# Shaping a nanobody against a DUF4019 protein

The target is a DUF4019 domain-containing protein from Agarivorans: MKINKELKTEAVNEALAWLHLIDNSHYGKAYKATADYFRSQISLDELSKRITLVNQQVGETTRRTFKSANHICKVPNAPVGDYVVIEFELEAEYLQKVIETVTPVFENGHWKVCGYYVSAA

The starting binder is a nanobody of 118 residues: EVQLVESGGGVVQPGGSLRLSCAASGFTLSNYIMAWYRQAAGIERELIASIFDEPNTRYVDSVKGRFTISRDNSENTMYLQMNSLRAEDTGLYYCARITLFPLRQTYWGQGTLVTVSS

The site has a helical side, including target R50, L53 and Q57, and a strand running from target C114 to A120. The nanobody's CDR3 loop reaches between them, CDR1 lies along the strand, and CDR2 gathers around target Q57. Residues are numbered sequentially along each chain, with no antibody numbering scheme.

All structures and outcomes here are computed predictions, and real binding may differ. Each design is built on the best one so far, called the reference, and compared with it.

## CDR3 between helix and strand

The first design makes the change L100Y and is predicted to bind more weakly than the start. Binder L100 nestles among target F38, L47, R50, I51 and Y116, and its backbone hydrogen bonds to that of Y116. With tyrosine, the binder cannot be placed reliably. A large ring with a polar tip may be too much for this mostly hydrophobic pocket.

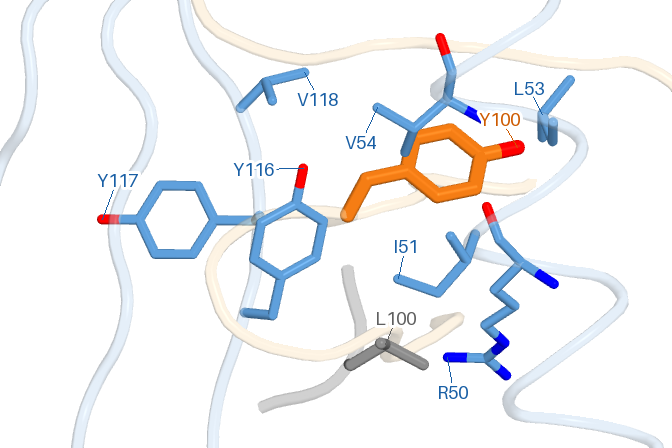
L100Y is laid onto the earlier pose near target R50, I51 and Y116, with the old side chain gray, the new one orange and target residues blue. The close-ups each come from a single predicted structure, whose polar contacts are dashed; the description keeps to bonds found in a majority of the models.

With L100V, the nanobody is predicted to bind more tightly. Valine keeps target R50, I51, Y116 and the backbone bond, while letting go of target F38 and L47. Binder I33, F52 and R58 gain contacts along the helix, so the shorter side chain may let the whole binder settle better. This becomes the reference.

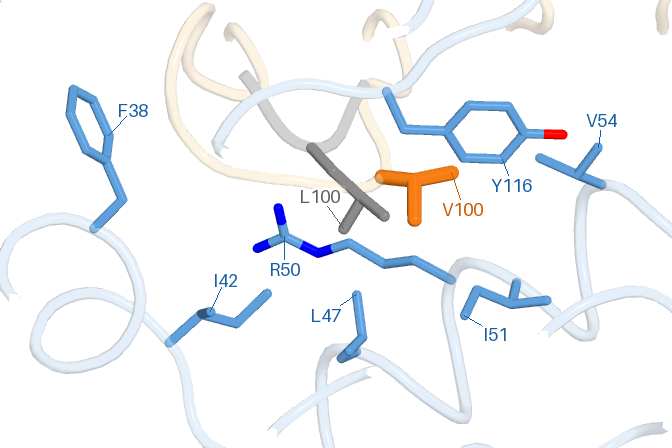
L100V is shown among target F38, L47, R50, I51 and Y116.

## CDR1 and CDR2 around target Q57

I33V, in CDR1, gives a design predicted to bind far more weakly. Binder I33 touches target L53, V54 and Q57 on the helix and V118 on the strand, whereas the valine design has no dependable pose. Valine is just one carbon smaller, which suggests that reach matters in spanning this gap.

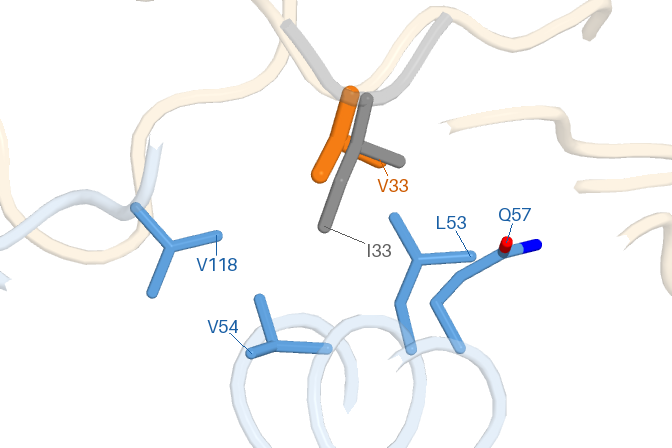
I33V appears beside target L53, V54, Q57 and V118.

The CDR2 change S50E is predicted to make binding much weaker. Binder S50 hydrogen bonds with target Q57, and with glutamate the binder's placement becomes uncertain. A longer, charged side chain probably cannot fit where the small hydroxyl sits. Serine stays.

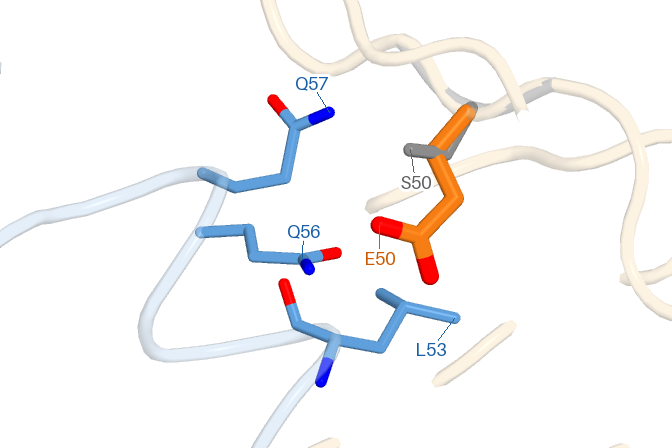
S50E is overlaid on the earlier pose, near target L53, Q56 and Q57.

Further along CDR2, the N56T design is predicted to bind more tightly. Asparagine hydrogen bonds to the backbone of target Q57, while threonine bonds to its side chain. Binder F52 loses a backbone hydrogen bond to that residue, and binder F101 picks up target R39. The short hydroxyl may be a better match for the glutamine, and T56 is carried forward.

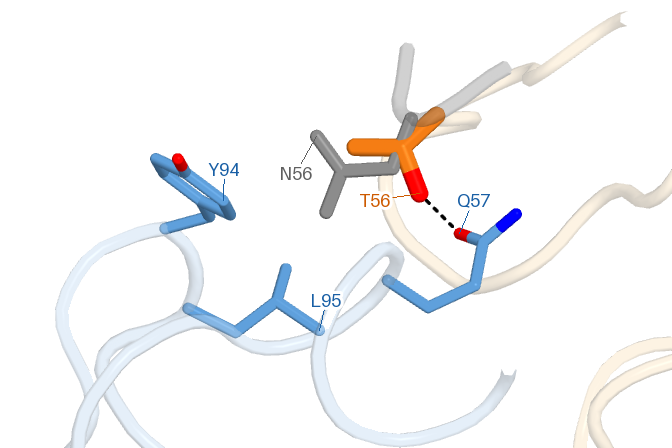
N56T is shown with target Q57, Y94 and L95.

## CDR3 and CDR1 along the strand

T99I, R104G and Q105S arrive together in CDR3, and predicted binding is tighter. Binder I99 rests on target Y117 as threonine does, but without the backbone hydrogen bond to target R50. Binder R104 has no steady partner, whereas G104 grazes target V75, P76 and N77. S105 gives up a faint touch on target N77, and binder F101 trades target R39 for W18. No single change can take the credit, and all three enter the reference.

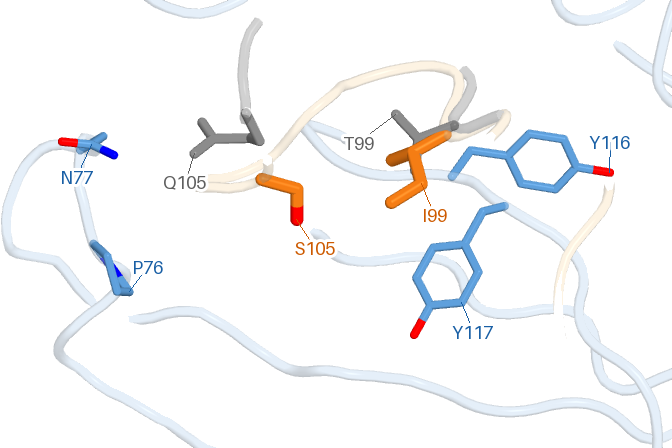
T99I and Q105S are shown near target P76, N77, Y116 and Y117.

Combining N31R, Y32F, L103P and T106A leaves predicted binding about the same. Binder R31 adds a hydrogen bond to the backbone of target A120, while F32 keeps target Y117 but loses S119. Position 103 moves from target V75, Y83, T103 and C114 to Q41, and binder A106 brushes target R50. Gains and losses may cancel, and the reference stands.

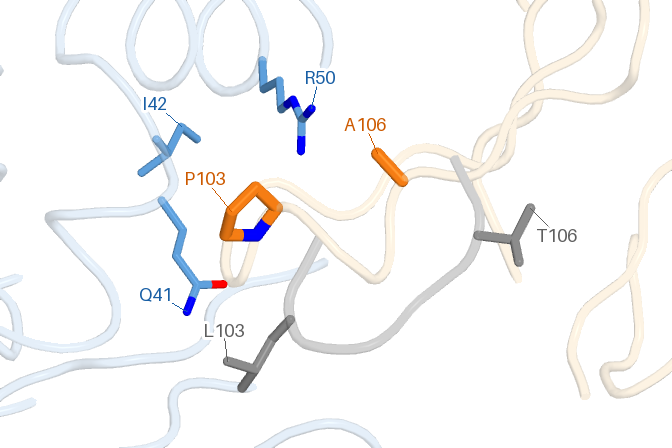
L103P and T106A appear near target Q41, I42 and R50, with the old binder laid onto the new pose.

The I99N design is predicted to bind more weakly. Asparagine restores the backbone hydrogen bond to target R50 but leaves Y117, and the salt bridge from binder E44 to target K49 disappears. Threonine and isoleucine both lie against that tyrosine, so covering its ring seems to matter more than the hydrogen bond. Isoleucine is retained.

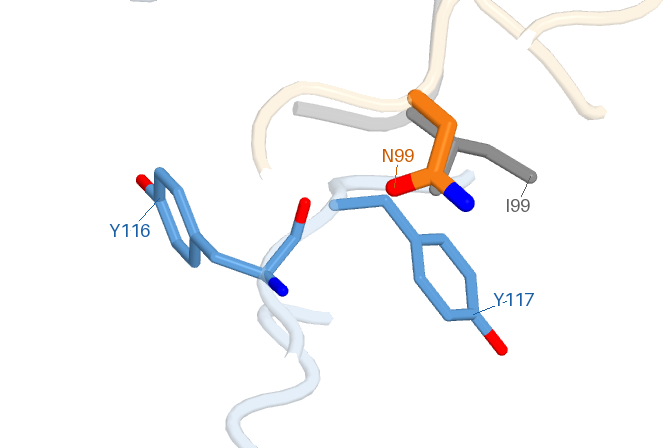
I99N is shown beside target Y116 and Y117.

With N31R, Y32F, P102Q and L103P, the nanobody is predicted to bind more tightly. Binder R31 adds hydrogen bonds to target S119 and the A120 backbone, and F32 keeps both target Y117 and S119. Where P102 only skims target R50, Q102 lies against Y117. Binder P103 holds target Y83 and C114, part of the leucine's patch.

Nearby, binder V100 gains target F38 and binder F101 gains target Y37 and Q41, though contacts with target V118 and V58 are lost elsewhere. The earlier combination differs only in lacking P102Q and carrying T106A. That hints that moving the proline from 102 to 103 reshapes the loop usefully, without isolating the cause. All four changes are kept.

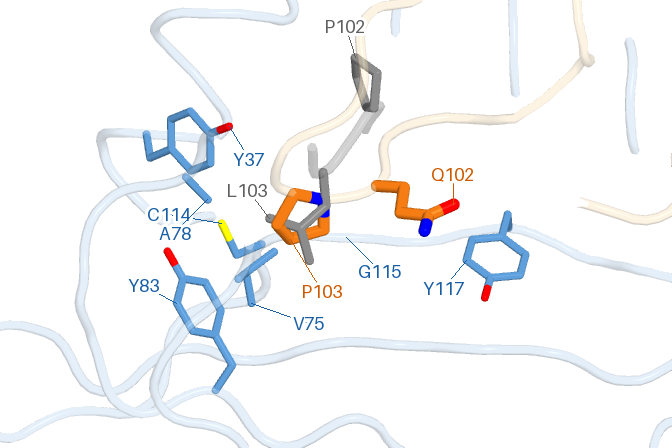
L103P and P102Q are shown among target Y37, Y83, C114 and Y117.

P103A comes next, and predicted binding is weaker. Alanine leaves target Y83 and C114 for F38, while binder V100 and F101 lose their newly gained contacts. Binder I33 and F52 pick up others, apparently without making up the difference. In this version of the loop, the rigid proline may hold its neighbors in place, and it stays.

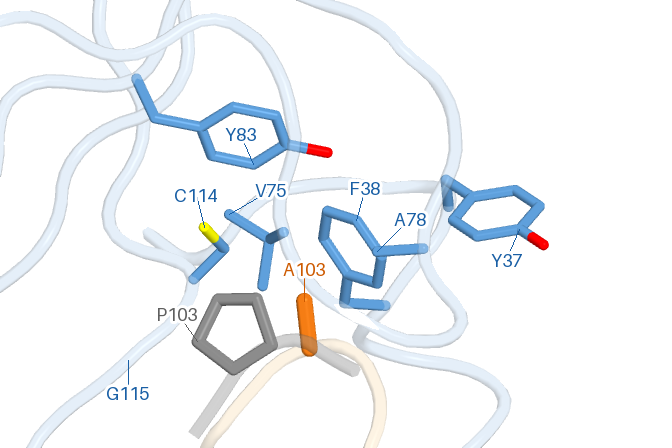
P103A appears with target Y37, F38, Y83 and C114.

Q102E makes no clear difference to predicted binding. Glutamate lies against target Y117 just as glutamine does, suggesting that their shared shape matters more here than charge. The reference keeps Q102.

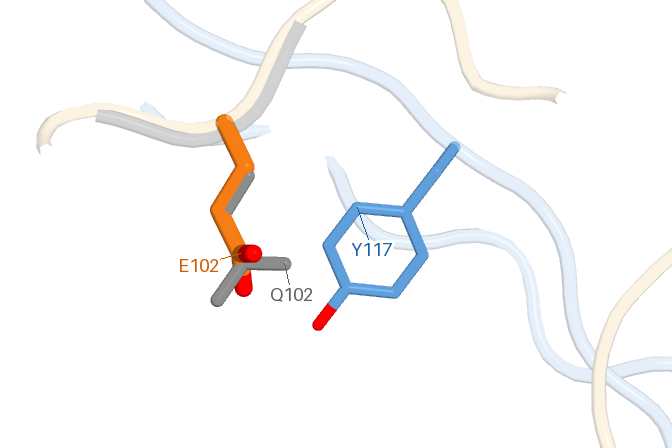
Q102E is shown next to target Y117.

## The center and rim of the interface

A design with I33L, D53L, I98R and F101Y is predicted to bind more weakly. Binder Y101 keeps target F38, Q41 and the backbone bond to Y116, but loses the phenylalanine's contacts with target Y37, I42, C114 and G115. Binder L33 loses target V54, binder L53 adds target A120, and binder R98 still meets target L53. Contacts from binder E44, L47 and S50 also drop away. The added hydroxyl at 101 may fit poorly, but any of the four changes could contribute, and none is kept.

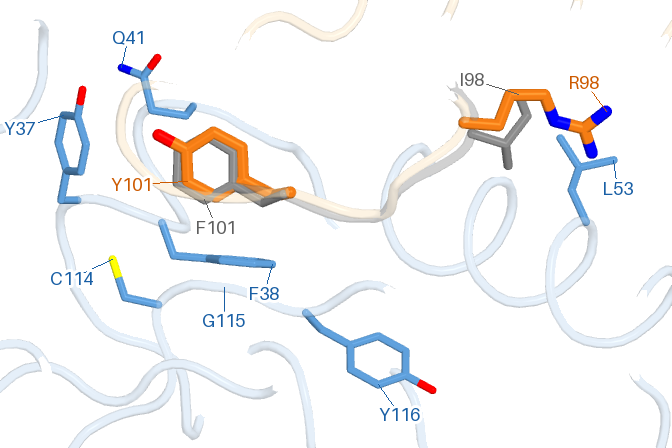
F101Y and I98R are shown with target Y37, F38, Q41, L53 and Y116.

With D53G, predicted binding is essentially unchanged. Binder D53 leans on target L95, while glycine has no lasting contact. A charged side chain probably gains little from touching a leucine, so there is little to lose. The reference stays as it is.

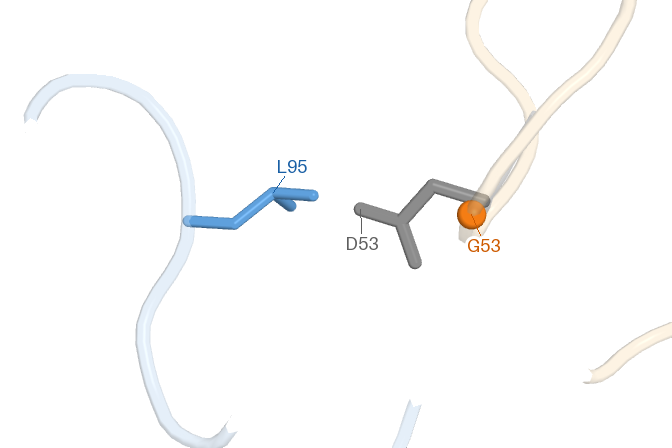
D53G is shown beside target L95.

The R31L design is predicted to bind about as tightly as the reference. Leucine gives up arginine's side-chain hydrogen bonds to target S119 and A120 and rests against A120 instead. The bond between the two backbones survives, as it does with asparagine, which may explain the tolerance. R31 remains.

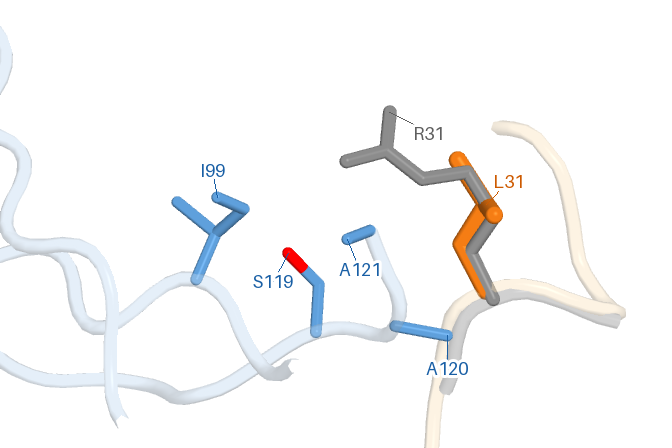
R31L appears near target I99, S119, A120 and A121.

Together, I98W, Q102I and Y107Q give a design predicted to bind far more weakly. Binder W98 still touches target L53, and I102 still touches target Y117. Position 107 swaps packing against target R50 for a hydrogen bond. Elsewhere, binder R31 loses its hydrogen bond to target S119, F32 leaves that serine, and binder D53 leaves target L95. Tryptophan's bulk might shift the binder, but these modest differences do not explain so large a drop. The design is set aside.

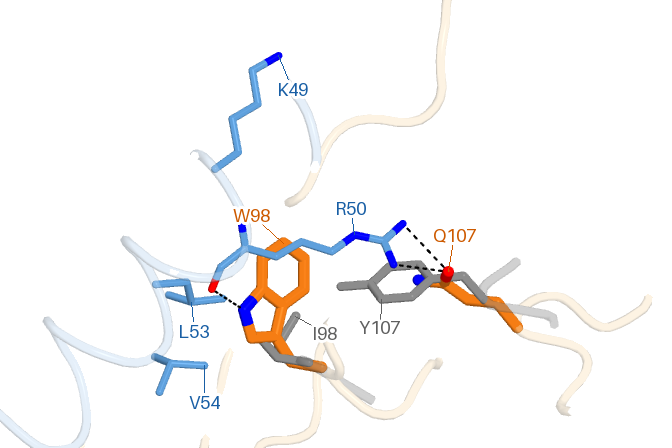
I98W and Y107Q are shown along target K49, R50, L53 and V54.

For R31I, R58F, F101L and Y107Q, the prediction is weaker binding. Binder I31 keeps only the backbone bond to target A120, and F58 replaces a hydrogen bond to the target Q56 backbone with packing against L53 and Q56. Binder L101 leaves target Y37, F38, Q41 and I42 for T34 and V113, while Q107 loses target R50. Binder V100 also sheds contacts, and the E44 salt bridge breaks. Losing the aromatic rings at 101 and 107 is a plausible cause, though neither change is tested alone. The reference holds.

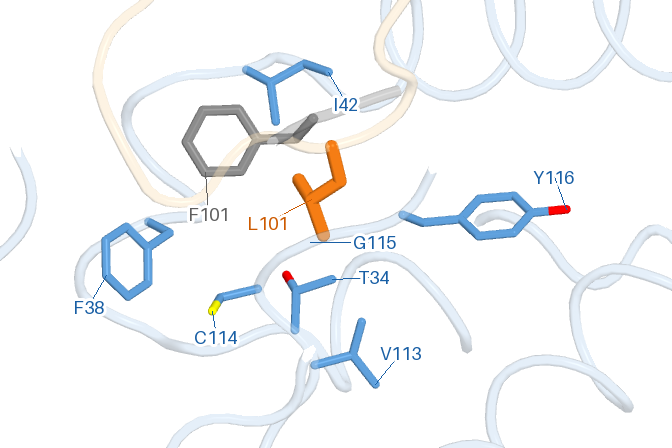
F101L is shown among target T34, F38, I42, V113 and C114.

D53G, T56D and T106P leave predicted binding level with the reference. Binder G53 trades target L95 for a light touch on Q96. Binder T56 by now only grazes target Q57, and D56 makes a backbone hydrogen bond there. Position 106 has no steady target contact either way. These positions appear tolerant, and the changes are not adopted.

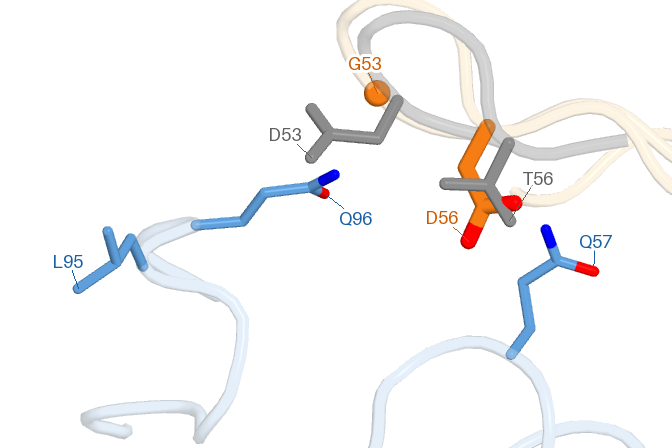
D53G and T56D appear near target Q57, L95 and Q96.

## What the target wants from a binder

The best design carries N31R, Y32F, N56T, T99I, V100 in place of L100, P102Q, L103P, R104G and Q105S. It is predicted to bind far more tightly than the start, with a confidently modelled interface.

Its sequence is: EVQLVESGGGVVQPGGSLRLSCAASGFTLSRFIMAWYRQAAGIERELIASIFDEPTTRYVDSVKGRFTISRDNSENTMYLQMNSLRAEDTGLYYCARIIVFQPGSTYWGQGTLVTVSS

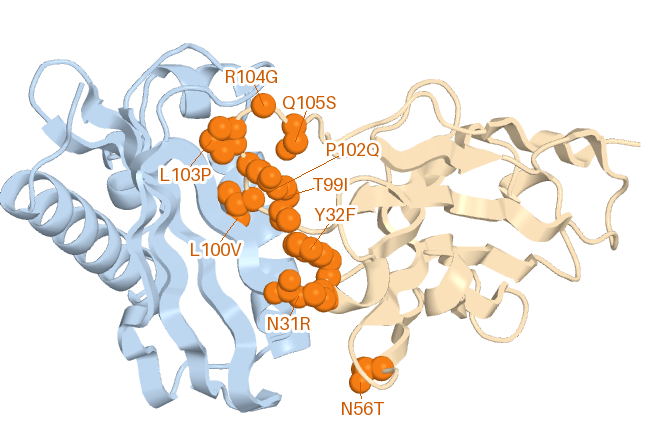
The whole final complex is shown with the target pale blue, the binder pale orange and the side chains that differ from the start as orange spheres.

The predictions favor a CDR3 that pairs its backbone with target Y116 and surrounds that pairing with well-sized hydrophobic side chains. On the binder, this means isoleucine at 99 against target Y117, a compact valine at 100, and proline at 103 beside glutamine or glutamate at 102. Phenylalanine at 101 makes broad contacts across helix and strand, although its replacements are only tested alongside other changes.

Along the target helix, the predictions favor binder I33 and small polar residues facing target Q57, with serine at 50 and threonine preferred to asparagine at 56. Binder positions 31 and 53 allow more variety.

The changes predicted to weaken binding on their own are tyrosine at 100, valine at 33, glutamate at 50, asparagine at 99 and alanine at 103. Larger residues at 98 and the loss of Y107 also deserve caution, though that evidence comes only from combined changes.